Side-chain swaps in a nanobody designed against a ClpX-type ZB domain

The target was a ClpX-type ZB domain-containing protein from Clostridia.

Target sequence: MDASRCLRCGNALTPDDTGAHRKLVNRGATAFICVRCLAGFLGVTEPFLREKIEYFRKSGCTLFQLQSSGDL

Starting nanobody (VHH), numbered sequentially like the target: QVQLQESGGGLVQAGGSLRLSCAASGSDSIFLVMGWYRQAPGKQRELVAHSLLYLDPIYADSVKGRFTISRDNAKNTVYLQMNSLKPEDTAVYYCNARDLTRNVRLLDYWGQGTQVTVSS

Here is the predicted structure of the unmutated complex.
């Protein structure tokens, strides 16, 4: 099982992708889908879900604290 | 096997209220998403509301402030309280439940639908 790739689309996962999956699907997950695929599953848009990720980050959720993008 | 059973539909005058229920059987799991879609004749099925397990509920703009979704996880049941009903709310309302397996397979279940008719 390749934990570095989205199991639905195959795209490379970022820390926000795996963080969102753990937050919103299964905290103990070791297999993931990306935020785009997760948004489709939840019935929301990708921008909406990324806004929620920013909310969680700014609220101190540790799943989103060490981001490779450097956004803070 | 998972089955979704809707109830609570019917005929109501504009301005009235209805409460829809949807009970899931055949699974002990708490679904990540339970919600309601509706379809009027000649129109596409549209989202009405989703109860998300780990996020606040989502509502279509056309029903915000009038409809409230809630869930009883112990009964594996989702409810839609529909207030201030309008003729435009006339549709078949479908219950939907979604989950992801540990291997991230989509499970997607639908009820048979319940008719809501709002007369003017």
């Amino acid at each position: 099982m390749d934990a570095s790739r989205c199991l639905r689309c195959g795209n490379a996962l970022t820390p926000d992708d795996t963080g969102a999956h753990r937050k919103l699907v299964n905290r103990g997950a070791t297999a993931f889908i990306c935020v785009r695929c997760l948004a489709g599953f939840l019935g929301v848009t990708e921008p909406f879900l990324r806004e929620k990720i920013e909310y969680f980050r700014k609220s101190g959720c540790t799943l989103f604290q060490l981001q490779s993008s450097g956004d803070l | 096997q998972v089955q979704l059973q809707e109830s609570g539909g019917g005929l109501v005058q504009a301005g009235g209220s209805l409460r829809l229920s949807c009970a899931a059987s055949g699974s002990d799991s708490i679904f990540l998403v339970m919600g309601w879609y509706r379809q009027a004749p000649g129109k596409q099925r549209e989202l009405v509301a989703h109860s998300l397990l780990y996020l606040d509920p989502i509502y279509a703009d056309s029903v915000k402030g009038r409809f409230t979704i809630s869930r009883d996880n112990a009964k594996n049941t989702v409810y839609l309280q529909m207030n201030s009903l309008k003729p435009e709310d006339t549709a078949v309302y479908y219950c939907n439940a979604r989950d992801l397996t540990r291997n991230v397979r989509l499970l997607d279940y639908w009820g048979q639908g319940t008719q809501v008719t709002v007369s003017s």

All structures and outcomes described here were predicted by computation, and none was measured.

The first mutant, Y54K/L100K, was expected to weaken the complex. K54 in CDR2 still met target L24, and K100 in CDR3 still met target V25 and F41, but binder V33 and R98 lost their packing against F41. Lysine's long stem can cover a nonpolar surface, yet its charged tip prefers water, which probably made it a poor substitute here. The starting design remained the parent sequence.

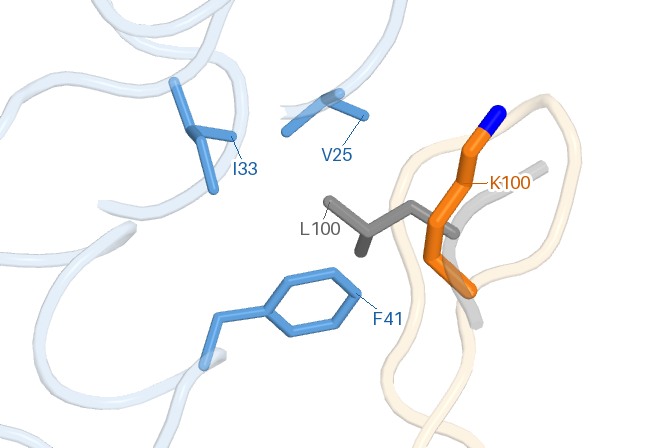
L100K beside target V25, I33 and F41, with the old side chain in gray, the new one in orange and target residues in blue. Only one of the repeated predictions is pictured each time, with dashes for its possible hydrogen bonds; only those that persist from model to model count as bonds in the text.

The predicted effect of L32I on binding was positive. This CDR1 residue lay against target V25 and F41 both before and after the swap, so the contacts alone did not explain the gain. Isoleucine is as hydrophobic as leucine but branches nearer the backbone, and may have fitted the same surface more snugly. L32I entered the parent sequence.

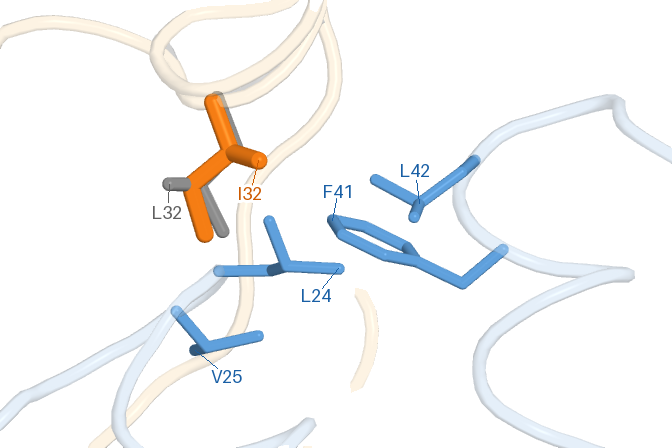
L32I with target L24, V25, F41 and L42.

Versus the parent sequence, R98D/L100R was predicted to bind far worse. In CDR3, R98 had rested on target F41 and hydrogen-bonded to its backbone, while L100 had covered target V25 and F41. The mutant could not be placed reliably on the target. Aspartate is short and cannot donate arginine's hydrogen bond, and R100 brought charge to a greasy patch, so either swap could have been responsible.

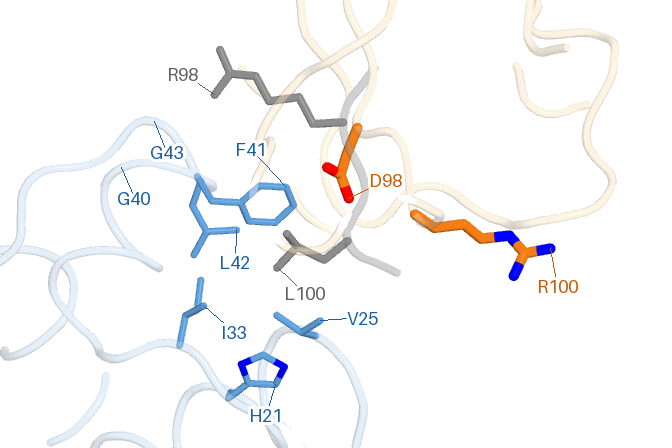
R98D/L100R laid onto the earlier design's pose, near target V25, I33, F41 and L42.

The takeaway for I58Q/V104G was that predicted binding improved. In CDR2, I58 had touched target V44 and F48, and Q58 kept F48. In CDR3, V104 had lain among target L7, H21, A31, F32 and I33. Glycine gave up that packing but made a backbone hydrogen bond to target R8, while binder L100 reached target I33. Its flexibility may have let the loop settle differently, although the two swaps were not tested apart. Both were carried forward.

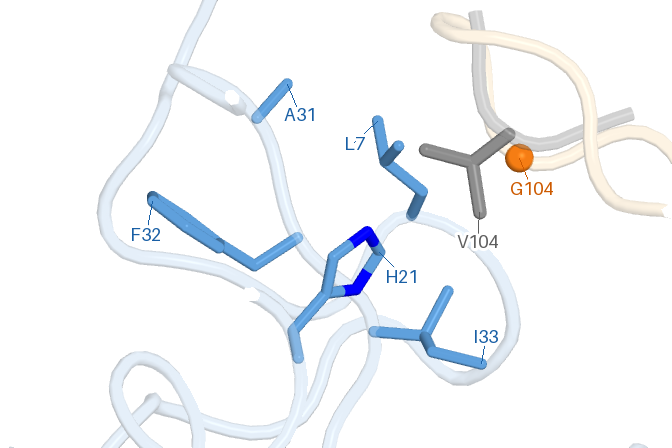
V104G with target L7, H21, A31, F32 and I33.

R98T/N103Y was expected to loosen the complex. T98 still touched target F41 but lacked arginine's hydrogen bond to that backbone. Farther along CDR3, N103 had only grazed target L7, whereas Y103 lay against target M1. Binder Q58 also lost target F48. The missing hydrogen bond was a plausible cost, since threonine has far less reach than arginine, and the parent sequence was retained.

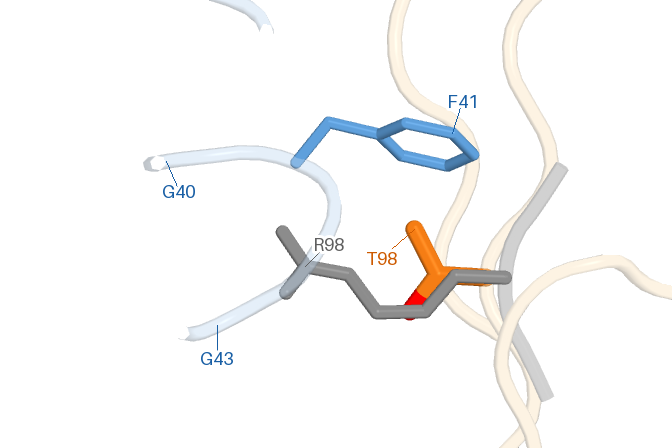
R98T with target G40, F41 and G43.

The computed effect of N103L on binding was roughly neutral. Leucine traded asparagine's glancing contact with target L7 for packing against target M1. A chain's first residue is often mobile, which may explain why covering it brought no clear benefit. The swap was not kept.

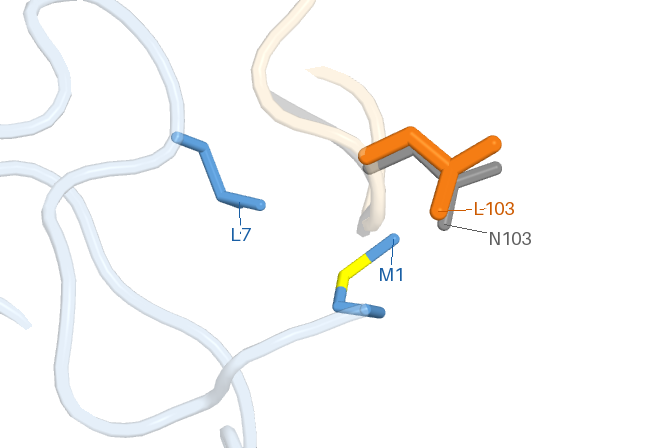
N103L with target M1 and L7.

Compared with the parent sequence, L55F/G104V bound far worse in the prediction. L55 in CDR2 had sat against the target's helical residues L24, K52 and F56, and phenylalanine added F48 and L49. V104 recovered much of its original packing but lost the backbone hydrogen bond to target R8. Touching more residues evidently did not guarantee a better fit. The ring may have crowded its site, valine may have undone a favorable loop shape, or both.

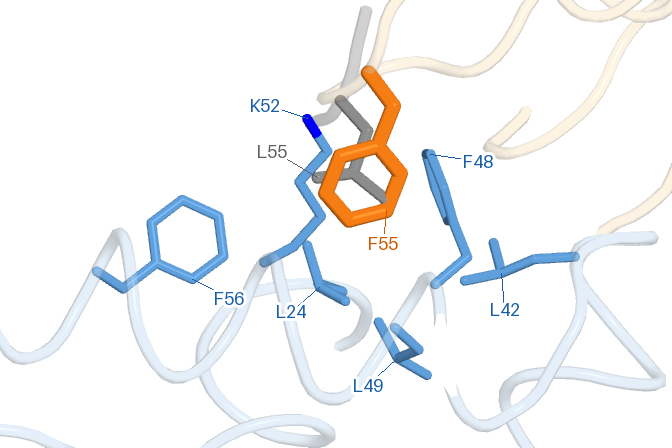
L55F with target L24, F48, L49, K52 and F56.

For Y54V/L100I, the upshot was that modelled binding deteriorated. Y54 had covered target L24 and V25, whereas valine touched L24 and F56. I100 kept leucine's partners, target V25, I33 and F41, and added H21, but the hydrogen bond from binder G104 to target R8 disappeared. Both positions stayed nonpolar, suggesting that size and shape mattered as well as hydrophobicity.

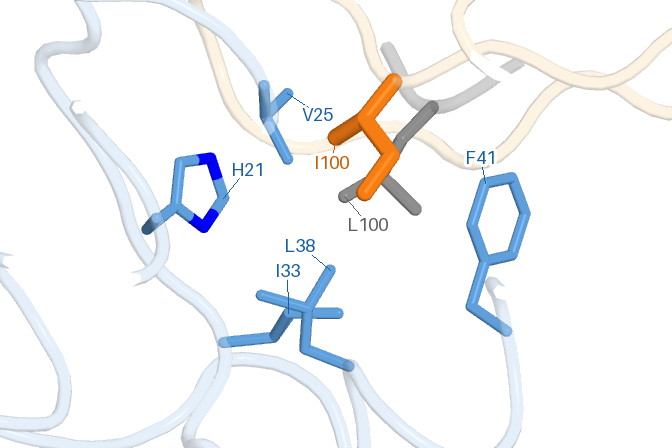
L100I with target H21, V25, I33, L38 and F41.

Y54G/N103G was also expected to weaken the complex. Without the tyrosine ring, binder position 54 lost target V25 and merely brushed L24 and F56. G103 skimmed target L7 much as asparagine had. The lost aromatic packing seemed the likelier cause, though two new glycines could also have made the loops floppier.

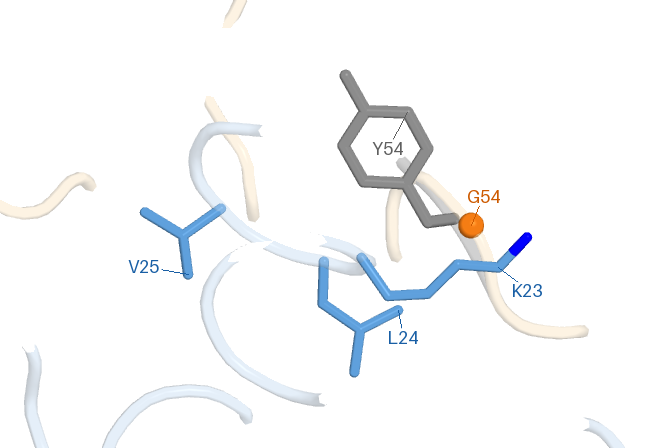
Y54G with target K23, L24 and V25.

The predicted effect of L55Y on binding was strongly negative. Leucine had nestled against target L24, K52 and F56, but tyrosine yielded no trustworthy model of the complex. This single swap showed how sensitive the position was. Together with the phenylalanine mutant, it suggested a site that suited a medium-sized aliphatic side chain better than a rigid ring.

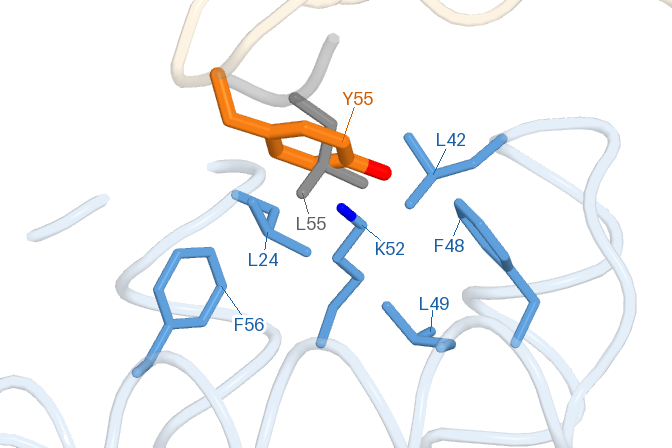
L55Y with target L24, F48, L49, K52 and F56.

Against the parent sequence, V33I/L100A was computed to bind far worse. Binder position 33, in CDR1, stayed on target L42. Alanine, however, only grazed target V25 and N26, where L100 had spanned V25, I33 and F41. Binder G104 lost its hydrogen bond to target R8, and new ones from binder R102 to the backbone of target G28 and T30 did not compensate. Uncovering the hydrophobic patch was the probable cost, though V33I may have contributed.

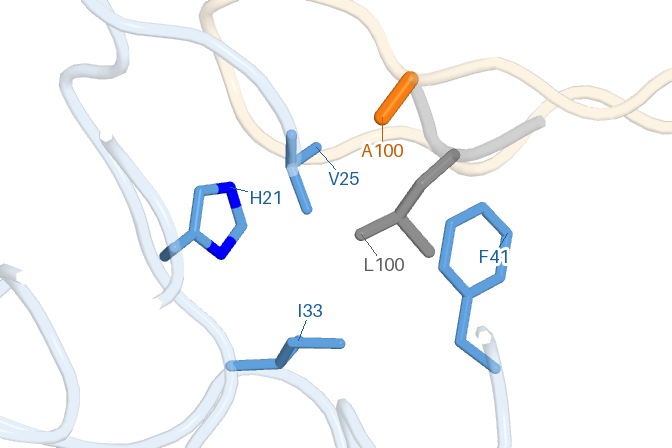
L100A with target H21, V25, I33 and F41.

The takeaway for Y54G/G104E was that predicted binding deteriorated sharply. Y54 had covered target L24 and V25, and G104 had bonded through its backbone to target R8; the mutant found no dependable binding position. The earlier mutant containing Y54G had still docked, which cast suspicion on glutamate. It may have restricted the loop or brought charge too near target L7, A31 and I33.

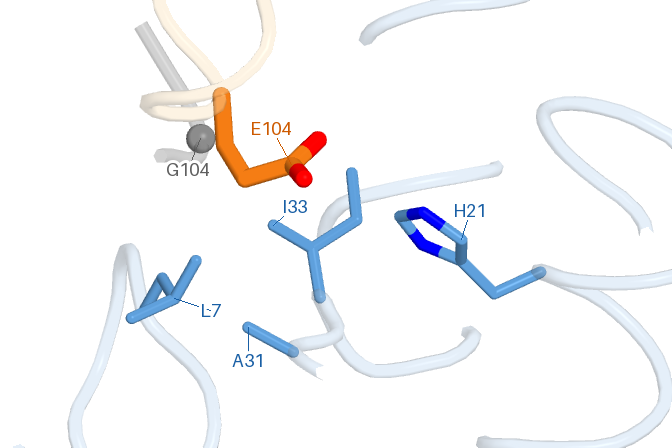
G104E with target L7, H21, A31 and I33.

Y54D was expected to make the complex weaker. Aspartate made only faint contact with target K23, L24 and F56, in place of tyrosine's packing against L24 and V25. A salt bridge appeared between binder D56 and target K52 without making up the loss. As a lone swap, this gave the clearest evidence that binder position 54 benefited from a broad, uncharged side chain.

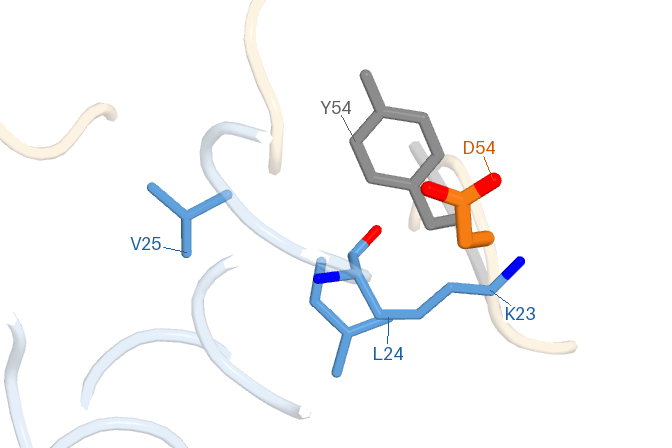
Y54D with target K23, L24 and V25.

The modelled effect of I32T/D99N on binding was about neutral. Threonine, branched near the backbone like isoleucine, preserved the contacts with target V25 and F41, and CDR3 position 99 stayed at the fringe of F41. Binder R102 gained hydrogen bonds to the backbone of target G28 and T30, while binder G104 lost its bond to R8. Gains and losses may have cancelled, and neither swap was adopted.

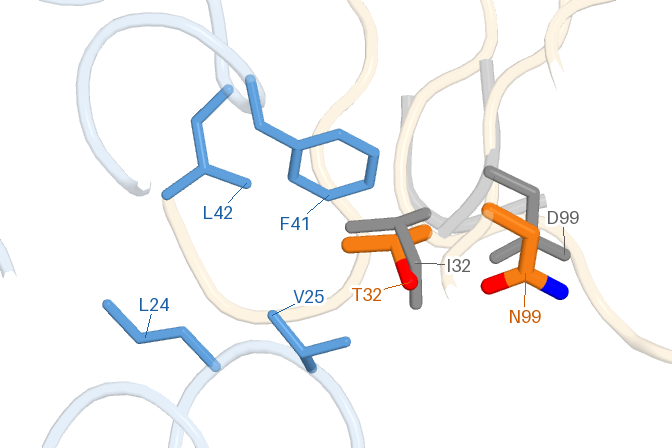
I32T/D99N with target L24, V25, F41 and L42.

Versus the parent sequence, L52E/L106N was predicted to bind much worse. Binder L52 in CDR2 had lightly touched target L42 and V44, and L106 in CDR3 had leaned on target F41. With both replaced, no convincing complex emerged. Charged and polar groups are costly to bury without partners, so either swap may have clashed with its nonpolar surroundings.

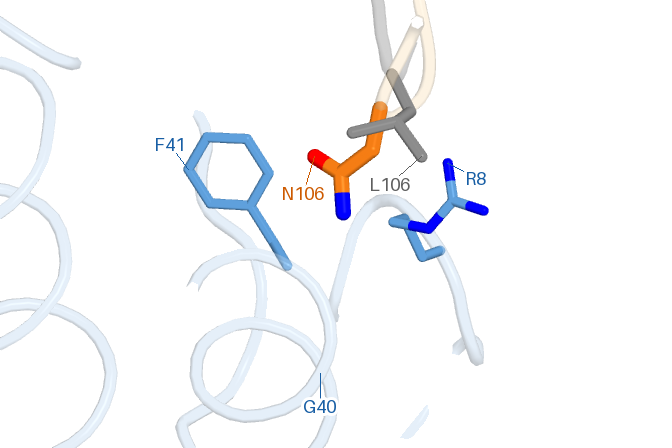
L106N laid onto the earlier design's pose, near target R8, G40 and F41.

For L52Y/L55K, the upshot was a steep decline in predicted binding, again with no reliable placement. Tyrosine added bulk where binder L52 had just reached target L42 and V44. Lysine replaced the leucine lying against target L24, K52 and F56, potentially putting like charges together. Crowding and repulsion were both plausible, but could not be separated.

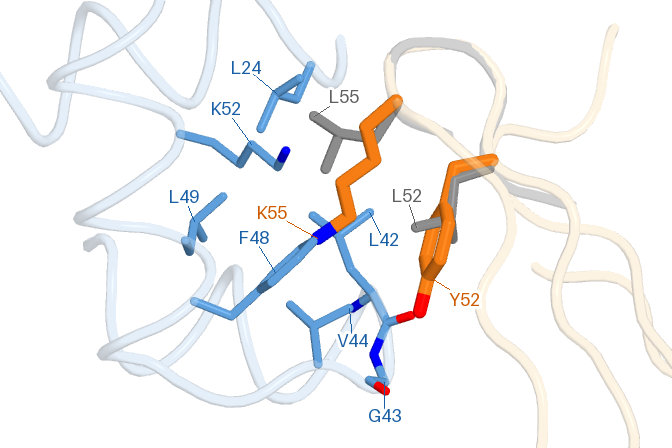
L52Y/L55K laid onto the earlier design's pose, near target L24, L42, V44, F48 and K52.

H50Q/L106I was expected to strengthen the complex. H50 in CDR2 had rested against target G43, whereas glutamine hydrogen-bonded to the backbone of both L42 and G43. I106 kept target F41 and also reached R8. Binder R98 gave up packing against F41 but gained a hydrogen bond to the L42 backbone. A flexible amide apparently suited this stretch of exposed backbone, though the credit belonged to the pair. Both swaps joined the parent sequence.

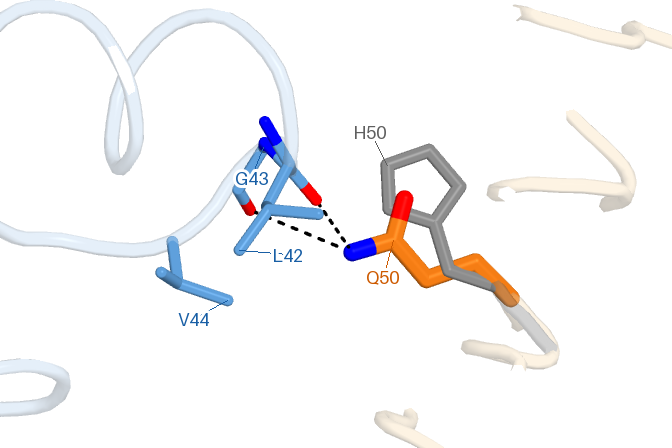
H50Q with target L42, G43 and V44.

The predicted effect of D56E/N103L on binding was essentially neutral. Binder D56 in CDR2 had no lasting target contact, while the longer glutamate formed a salt bridge with target K52. L103 again met target M1 instead of brushing L7. Salt bridges exposed to water often add little, which may explain the result. The parent sequence stood.

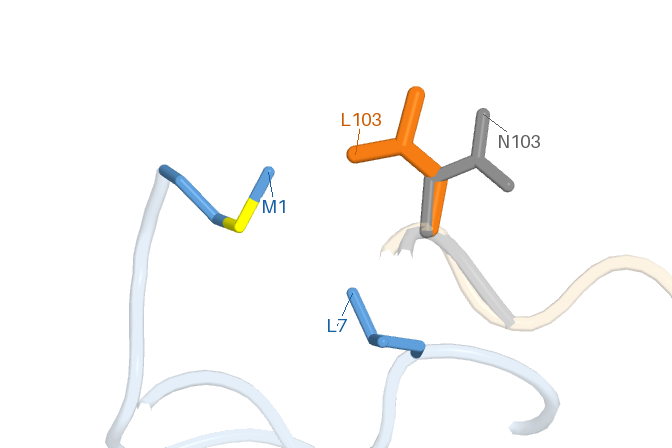
N103L with target M1 and L7.

The best design overall carried L32I/H50Q/I58Q/V104G/L106I. It was predicted to bind far better than the starting nanobody, and its interface was modelled with confidence.

Final sequence: QVQLQESGGGLVQAGGSLRLSCAASGSDSIFIVMGWYRQAPGKQRELVAQSLLYLDPQYADSVKGRFTISRDNAKNTVYLQMNSLKPEDTAVYYCNARDLTRNGRILDYWGQGTQVTVSS

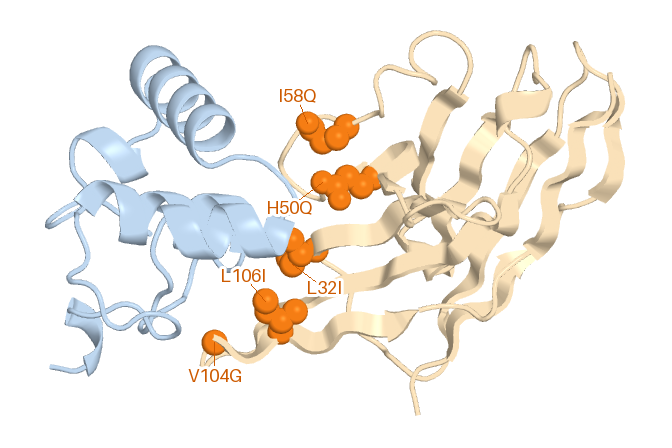
The whole final complex, with the target in pale blue, the binder in pale orange and side chains that differ from the start as orange spheres.

The predictions favored a binder that covered this target's hydrophobic surface with well-fitted nonpolar side chains. Binder I32 and L100 shared target V25 and F41, with L100 extending to I33, while binder V33 met target L42 and I106 met F41 and R8. Next to target L24, the preference was for an aromatic at binder position 54 and a leucine at 55, which also reached target K52 and F56.

They also favored polar groups with specific partners: binder Q50 and R98, long enough to hydrogen-bond to the target backbone from F41 to G43, and a glycine at 104 whose backbone could bond to target R8. Binder Q58 was accommodated beside target V44 and F48. Several of these preferences rested on paired swaps and were correspondingly less certain.

The changes to avoid, by these predictions, were rings or lysine at binder position 55, small or charged residues at 54 and 100, shorter side chains at 98, and valine or glutamate at 104. Mutants that replaced binder L52 or made position 106 polar also fared badly, though always alongside another swap. Reaching for target M1 or for a salt bridge with target K52 brought no clear predicted gain.